Target, a minor tail protein from Streptomyces (possibly a single domain of it): MTFAPRLWVVGEVVSAAIMNQEIRDQFNSMFDVWTPYTPVWTSSGTNPNLGNGTVVARYMKVGRTCRVVVRQTMGSTTTYGTGAYLWTLPFTASSAATIDYLGSARLTGTDAWFGQCVASTGGTQFSPVFPASATNTRSATQSGTVPETLAAGHVLRMSLEYQTAT

Starting binder, a 121-residue nanobody: QVQLVESGGALVQPGGSLRLSCAASGFTFPIPVMRWYRQAPGKEREWVAGIAIGLGITSYEDSVEGRFTISRDDARNTVYLQMNSLKPEDTAVYYCAADTLRGPRSSYEYWGQGTQVTVSS

Predicted starting complex, target first:
């Protein structure tokens, strides 16, 4: 939602309807449940397919600030493609500041893995990074085998805050 | 009209190098993901390398990692595949593909016509 506050003019009559719309409803939007969206799971290699897995994703946007949360559970018919994984953002990231956006990631598989989400300025996607393996703690972008081989029942949780282009 | 044009395919000796180009035109927005595929005679088309343009994330099929490098020229909307230490097994038609994501919820690829790479003595 693009933020477009009301321009007030001298002498205008202030009604309850105006006060509710311009003040009450604006504040209430900060307490509403977050908006569902469906991120697209892609790869720099061949695309994965979620199959019978599930994804639940929501965002909250105030002005140009957007928070995103995603939970994805791999199913028995999920295919993993090749290459490094990306998910789409609900809104294009701003390119006005040449900075990357960082968030959190967690994969619960055979082990639990801590990671970060990364999105670039002007981008439409974000990626989780994790330790490359149990014996290599250098970070690598998640794939079907990083940080561990994905399987049915594995759960990926991601969150990110970023500035939107509008 | 959107178009992908590959070039740079040639006959080369084992151990040699080639640089493939994929020029994209007709797109009204930046392409999010570009990929190289190859198809040897009698074989299925296989993924070789890819780049997520926004994040600059590259990935490679195992048999080419360390030998091939995917890169981009943002100013010319062109993606390259630098192929070093070429082997006869790399002989194939190489295809460029652009995944436009057709908005945030779906995927759609455009394909080039391919360029022939032949590695033989």
């Amino acid at each position: 939602m693009t933020f477009a506050p009301r321009l007030w003019v001298v002498g205008e009559v202030v009604s309850a309807a105006i006060m509710n719309q311009e003040i009450r409803d604006q504040f209430n939007s900060m307490f509403d449940v977050w908006t569902p969206y469906t991120p697209v799971w892609t790869s720099s290699g061949t695309n994965p397919n979620l199959g019978n897995g599930t994804v639940v994703a929501r965002y909250m946007k105030v002005g140009r600030t957007c928070r995103v949360v995603v939970r994805q559970t791999m199913g028995s018919t999920t295919t993993y493609g090749t290459g490094a994984y990306l998910w789409t953002l609900p809104f294009t990231a701003s390119s006005a500041a040449t900075i990357d956006y960082l968030g959190s990631a967690r994969l619960t598989g055979t082990d639990a893995w801590f990671g970060q989400c990364v999105a670039s300025t002007g981008g439409t996607q974000f990626s989780p990074v994790f330790p490359a393996s149990a014996t290599n703690t250098r970070s690598a972008t998640q794939s079907g085998t990083v940080p561990e081989t994905l399987a049915a029942g594995h759960v990926l949780r991601m969150s990110l805050e970023y500035q939107t282009a509008t | 009209q959107v178009q992908l044009v590959e070039s740079g395919g040639a006959l080369v000796q084992p151990g040699g190098s080639l640089r493939l180009s994929c020029a994209a035109s007709g797109f009204t927005f930046p392409i999010p993901v570009m990929r190289w595929y190859r198809q040897a005679p009698g074989k299925e088309r296989e993924w070789v390398a890819g780049i997520a343009i926004g994040l600059g994330i590259t990935s490679y099929e195992d048999s080419v990692e360390g030998r091939f490098t995917i890169s981009r020229d943002d100013a010319r909307n062109t993606v390259y595949l630098q192929m070093n230490s070429l082997k006869p097994e790399d002989t194939a038609v190489y295809y460029c593909a652009a995944d436009t994501l057709r908005g945030p919820r779906s995927s759609y690829e455009y394909w080039g016509q391919g360029t022939q790479v032949t590695v033989s003595s």

Residues are numbered sequentially along each chain, not by an antibody scheme. All structures and outcomes here are computed predictions, and no binding has been measured.

The site includes a stretch where a target strand ends at T42 and S43 and runs into a small, polar loop, S44 to N47. In the starting model, the binder meets this stretch with R35 from CDR1, framework W47, S59 from CDR2, and D99 and S107 from CDR3. CDR2 also reaches target L86, V118 to S120, F126 and T141, while CDR3 rests on target Q125. Each mutant is made from the best design so far, the incumbent, and compared with it.

## Mutant 1: S106V

Binder S106, in CDR3, only grazes target V40. With valine in its place, the modelled interaction gets weaker, and the starting design stays.

The mutant has no reliable pose. Pairing two valines might seem a natural way to bury hydrophobic surface, but a branched side chain also restricts the backbone, which may not suit this part of the loop.

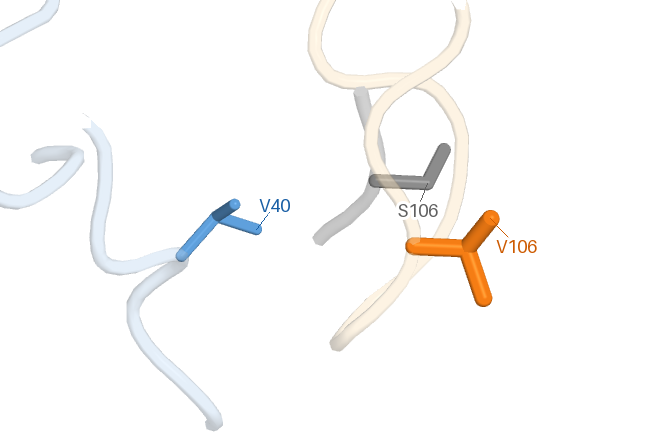
S106V is shown beside target V40, with the old side chain in gray, the new one in orange and the target in blue. These views use one predicted model apiece and draw its polar contacts as dashes; the text counts only contacts that most of the models share.

## Mutant 2: P32S

Binder P32 lies in CDR1, at the edge of contact with target Q125. Serine here is predicted to be beneficial, and the mutant becomes the incumbent.

S32 hardly touches Q125 either. The gains appear elsewhere: binder V33 now packs against target S44, and binder S59 hydrogen-bonds to the backbone of target A84. Removing the proline ring may let CDR1 relax and the binder settle a little differently.

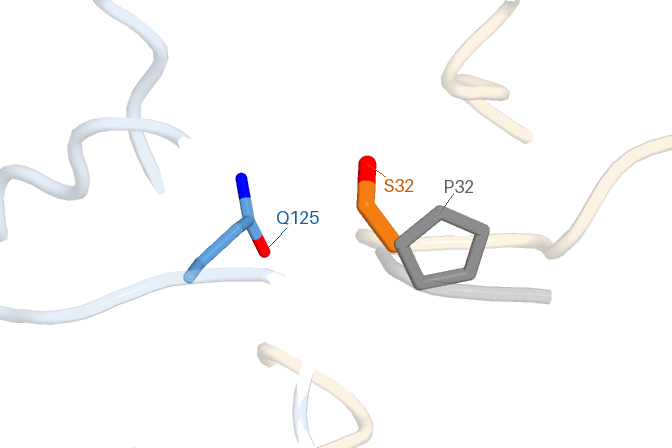
P32S is shown next to target Q125.

## Mutant 3: S32D

The newly installed S32, in marginal contact with target Q125, changes to aspartate. Computed binding goes down sharply, so serine is kept.

No dependable pose emerges. Aspartate also lacks proline's ring, so flexibility alone is unlikely to be enough. Its negative charge may be costly to bring near a surface with no obvious positive partner.

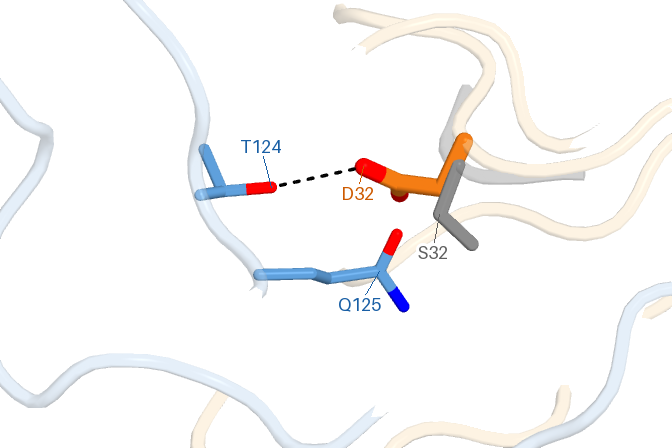
S32D is shown with target T124 and Q125.

## Mutant 4: A52F+S107Y

Binder A52, in CDR2, sits against target L86. In the incumbent, CDR3 residue S107 only brushes target V40 and T42. Making both aromatic is predicted to be strongly deleterious, and the pair is dropped.

The binder can no longer be placed with confidence. Either ring could crowd the interface, and this mutant alone cannot tell us which mutation is responsible.

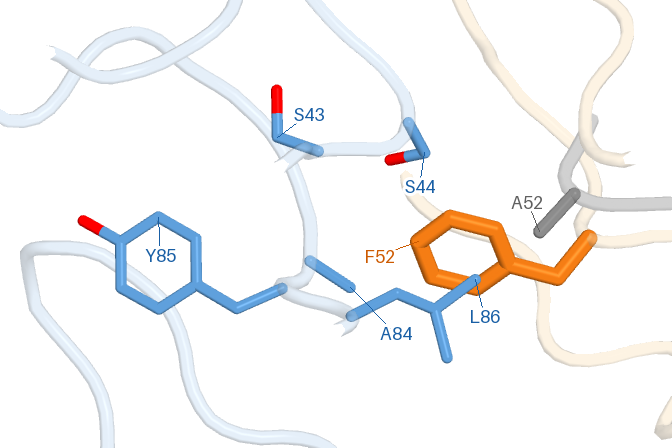
A52F, one mutation of the pair, is shown with target S43, S44, A84, Y85 and L86.

## Mutant 5: V33L

Binder V33, in CDR1, rests on target S44. Leucine makes the modelled interaction much weaker, and valine stays.

There is no trustworthy pose to inspect. Both residues are hydrophobic, so shape is the likely issue: leucine reaches farther and branches at a different carbon, and the target loop may leave no room for it.

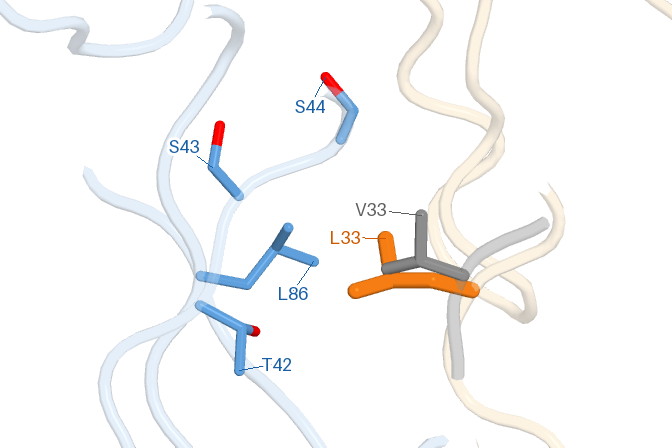
V33L is shown among target T42, S43, S44 and L86.

## Mutant 6: A52F

Here the methyl group of binder A52, which contacts target L86, gains a phenyl ring with no accompanying mutation. Computed binding falls steeply, and the incumbent is unchanged.

The pose is uncertain, but the comparison is useful: A52F is enough to cause a large predicted loss by itself. Alanine probably fills a shallow space, where a ring would hold the two surfaces apart despite having a hydrophobic neighbour.

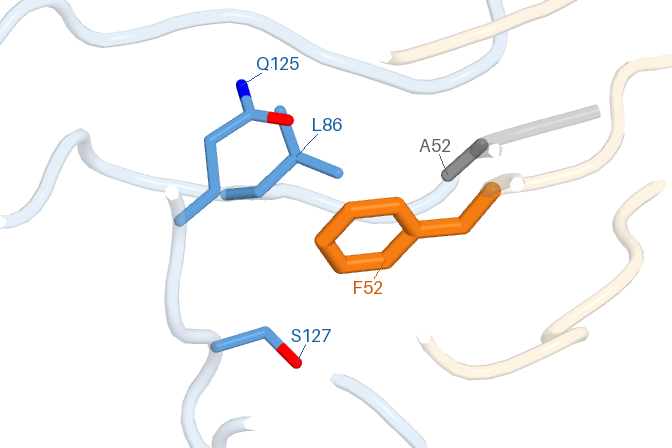
A52F is shown with target L86, Q125 and S127.

## Mutant 7: V33I+A52F

Two binder side chains grow together: V33, which contacts target S44, and A52, which contacts target L86. The combination is predicted to be highly deleterious and is not kept.

The model finds no convincing arrangement for the complex. Since A52F could account for the loss alone, we learn only that isoleucine at 33 does not rescue it.

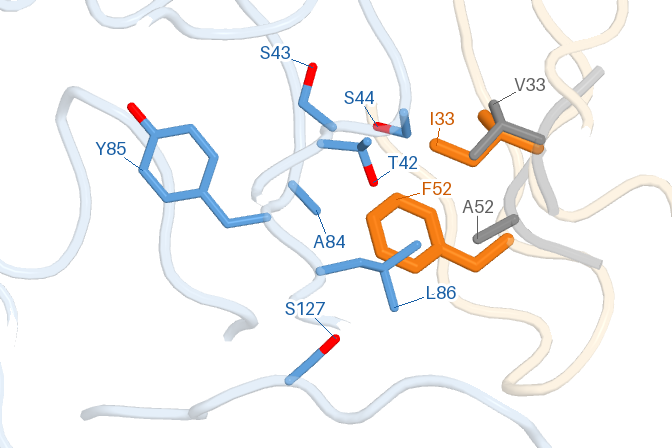
V33I+A52F is shown with target T42 to S44, A84 to L86, and S127.

## Mutant 8: S59R

Binder S59, in CDR2, hydrogen-bonds to target S44 and to the backbone of target A84. With arginine, the modelled interaction gets far weaker, so S59 remains.

New contacts cannot be assigned reliably. Arginine is a good hydrogen-bond donor, but its polar end lies far from the backbone. It probably overshoots partners that a short hydroxyl side chain reaches comfortably.

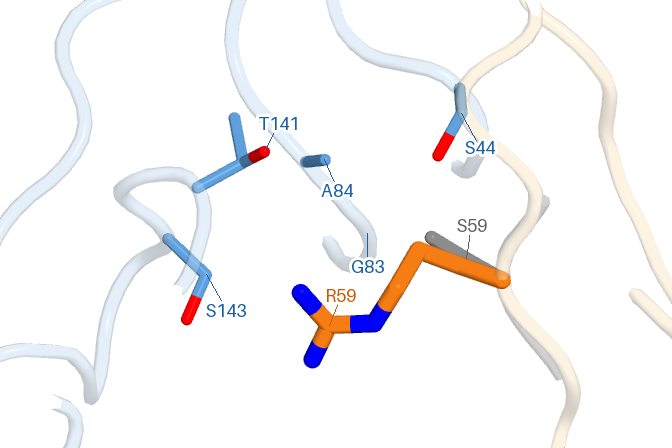
S59R is shown with target S44, G83, A84, T141 and S143.

## Mutant 9: G50L+S59V

Both mutations fall in CDR2, where G50 lightly touches target S44 and S59 forms its hydrogen bonds to target S44 and A84. Computed binding goes down a long way, and neither mutation is carried forward.

The mutant lacks a well-defined pose. Leucine adds bulk where there was no side chain, and valine removes a hydroxyl. Either could disturb the fit around S44, and their effects cannot be separated.

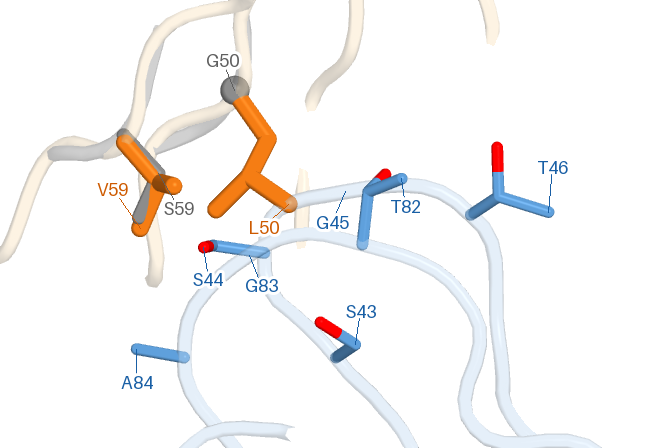
G50L+S59V is laid onto the incumbent's pose, with target S43 to T46 and T82 to A84.

## Mutant 10: R35T

Binder R35, in CDR1, hydrogen-bonds to the backbone of target S43 and G45, lies against G45, and also bonds to target N47. Threonine is predicted to be severely deleterious, and arginine is retained.

No reliable pose results. Arginine's long arm and guanidinium group can engage several points along a loop at once, and threonine is presumably too short to do the same.

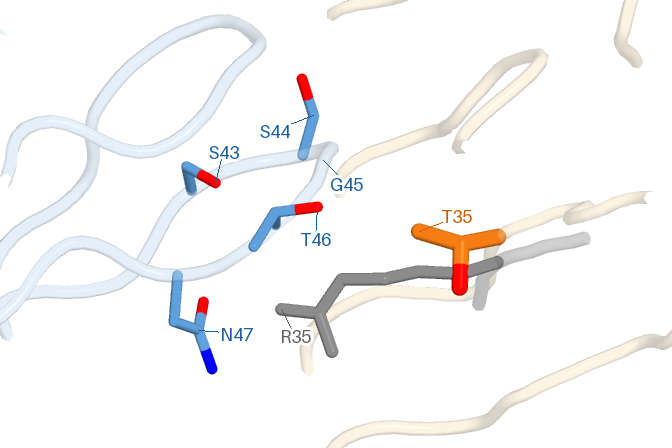
R35T is shown against target residues S43 to N47.

## Mutant 11: S107Y+Y108K

Of these CDR3 neighbours, S107 skims target V40 and T42, while Y108 has no consistent target contact. The modelled interaction gets much stronger, and both mutations join P32S in the new incumbent.

Y107 packs against target V40, T42 and N47 and hydrogen-bonds to N47. K108 still finds no steady partner. Elsewhere, binder R35 gains packing with target S44, binder W47 meets target G83, and binder Y37 bonds to target T46, although the bond from binder S59 to target A84 is lost.

The contacts suggest that the tyrosine ring covers a strand surface that serine could scarcely reach. Neither mutation is tested alone, however, so K108 may contribute. The result also fits A52F being the main problem in mutant 4.

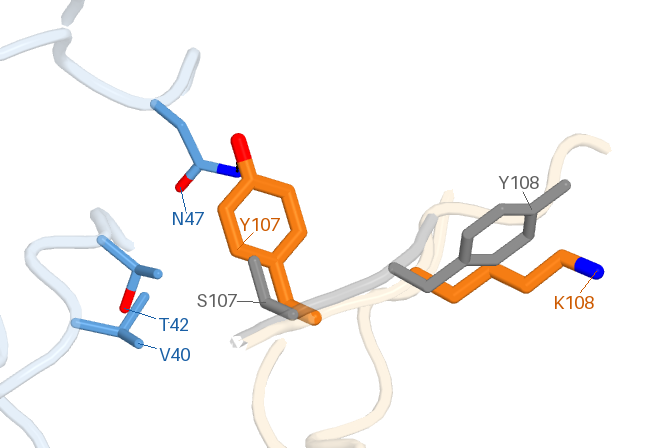
S107Y+Y108K is shown with target V40, T42 and N47.

## Mutant 12: I57L+L101Q

Binder I57, in CDR2, lies against target T141, and L101, in CDR3, against target T88 and Q125. Changing both sends computed binding sharply down, and the incumbent holds.

The pose is too uncertain to yield contacts. Glutamine puts a polar amide where leucine supplied nonpolar packing, while I57L alters the shape facing T141. The loss could come from either or both.

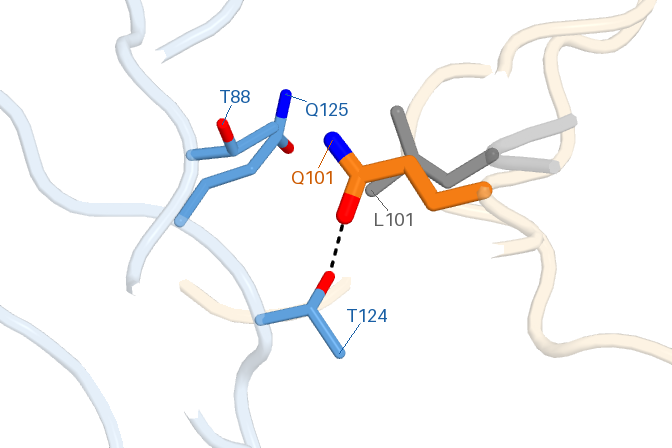
L101Q, one mutation of the pair, is shown with target T88, T124 and Q125.

## Mutant 13: P104F

Binder P104, in CDR3, hydrogen-bonds through its backbone to target T88. Phenylalanine is predicted to be beneficial, and this mutant takes over as incumbent.

F104 keeps the backbone bond and adds packing against target Y37 and P90, while binder Y107 loses its hydrogen bond to target N47. Tyrosine and proline both offer good surfaces for an aromatic ring, and that new packing plausibly outweighs the lost bond.

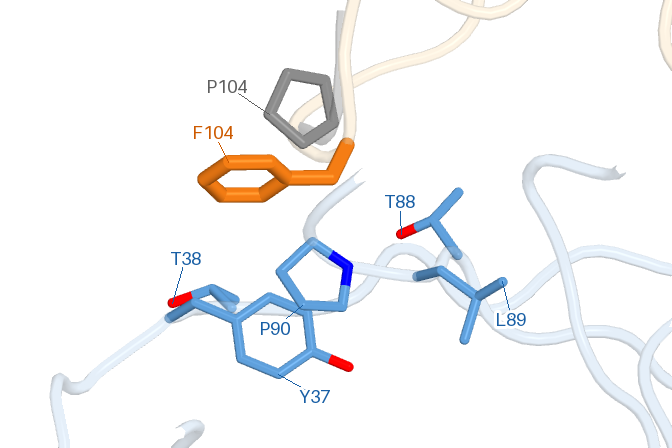
P104F is shown with target Y37, T38, T88, L89 and P90.

## Mutant 14: R35S

Binder R35 now bonds to the backbone of target S43, S44 and G45 as well as to N47, and packs along S44 and G45. With serine, the modelled interaction gets far weaker, so R35 stays.

S35 makes only a glancing contact with target S44. Other contacts rearrange: binder Y37 and W47 bond to the backbone of target T46 and S44, respectively, and binder F104 trades target Y37 for T92. These changes apparently cannot replace the arginine network. As with threonine, a short hydroxyl side chain seems to lack the reach.

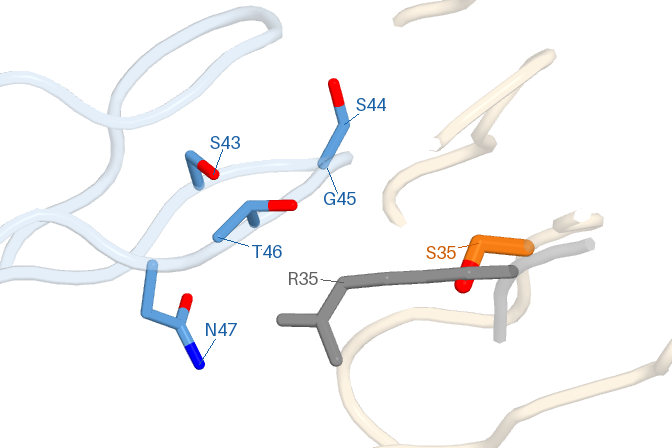
R35S is shown against target residues S43 to N47.

## Mutant 15: G50V+A52R

In CDR2, G50 just reaches target S44, and A52 contacts target L86. Enlarging both is predicted to be strongly deleterious, and the mutant is set aside.

The model cannot settle on a pose. Crowding would fit the other mutants at these positions, and arginine may also bury a charge beside L86, but neither mutation can be singled out.

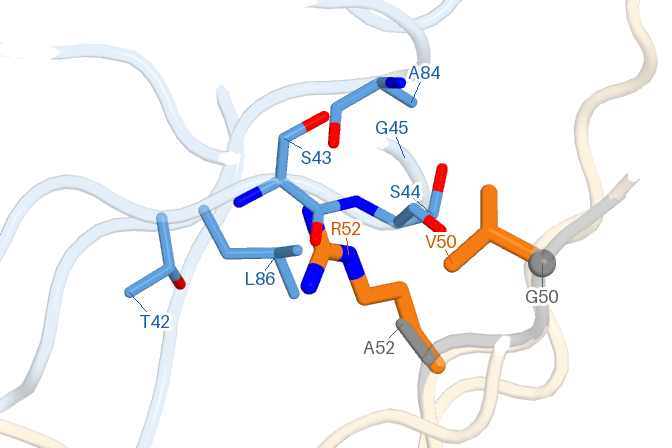
G50V+A52R is laid onto the incumbent's pose, with target T42 to G45, A84 and L86.

## What the predictions favor

The best design overall is P32S+P104F+S107Y+Y108K. Its computed binding is far above that of the starting design, and its interface is modelled with confidence.

Its sequence: QVQLVESGGALVQPGGSLRLSCAASGFTFPISVMRWYRQAPGKEREWVAGIAIGLGITSYEDSVEGRFTISRDDARNTVYLQMNSLKPEDTAVYYCAADTLRGFRSYKEYWGQGTQVTVSS

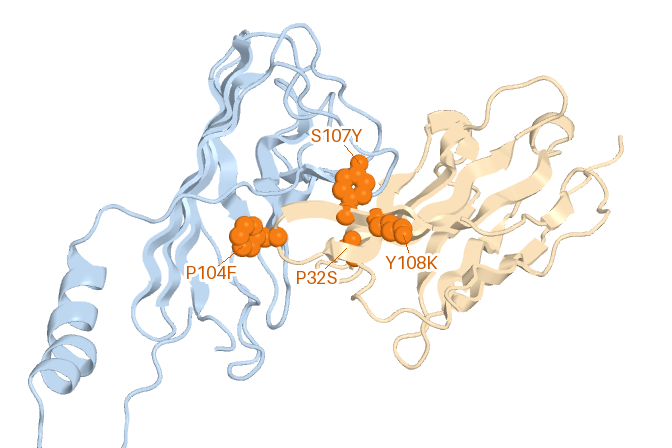
The whole final complex is shown with the target in pale blue, the binder in pale orange and the side chains that differ from the start as orange spheres.

Against the target's S43 to N47 stretch, the predictions favor a binder that supplies well-placed hydrogen bonds. Binder R35 provides the long, multiple donor, supported by Y37, S59 and D99, with V33 and W47 packing alongside. Nonpolar binder residues cover the neighbouring surface: L55 on target V118 to S120 and F126, I57 on T141, and L101 on T88 and Q125. Several of these roles rest on modelled contacts alone.

The room for larger side chains appears to lie in CDR3. An aromatic ring is favored at binder 104, facing target Y37 and P90, and tyrosine at 107, in company with K108, suits target V40, T42 and N47. At binder 32, serine is preferred to proline or aspartate.

Near target S44 and L86, the predictions favor keeping binder V33, G50, A52 and S59 compact, although G50 is only ever changed in pairs. They argue against added bulk there, against valine at 106, against combining I57L with L101Q, and against shortening R35.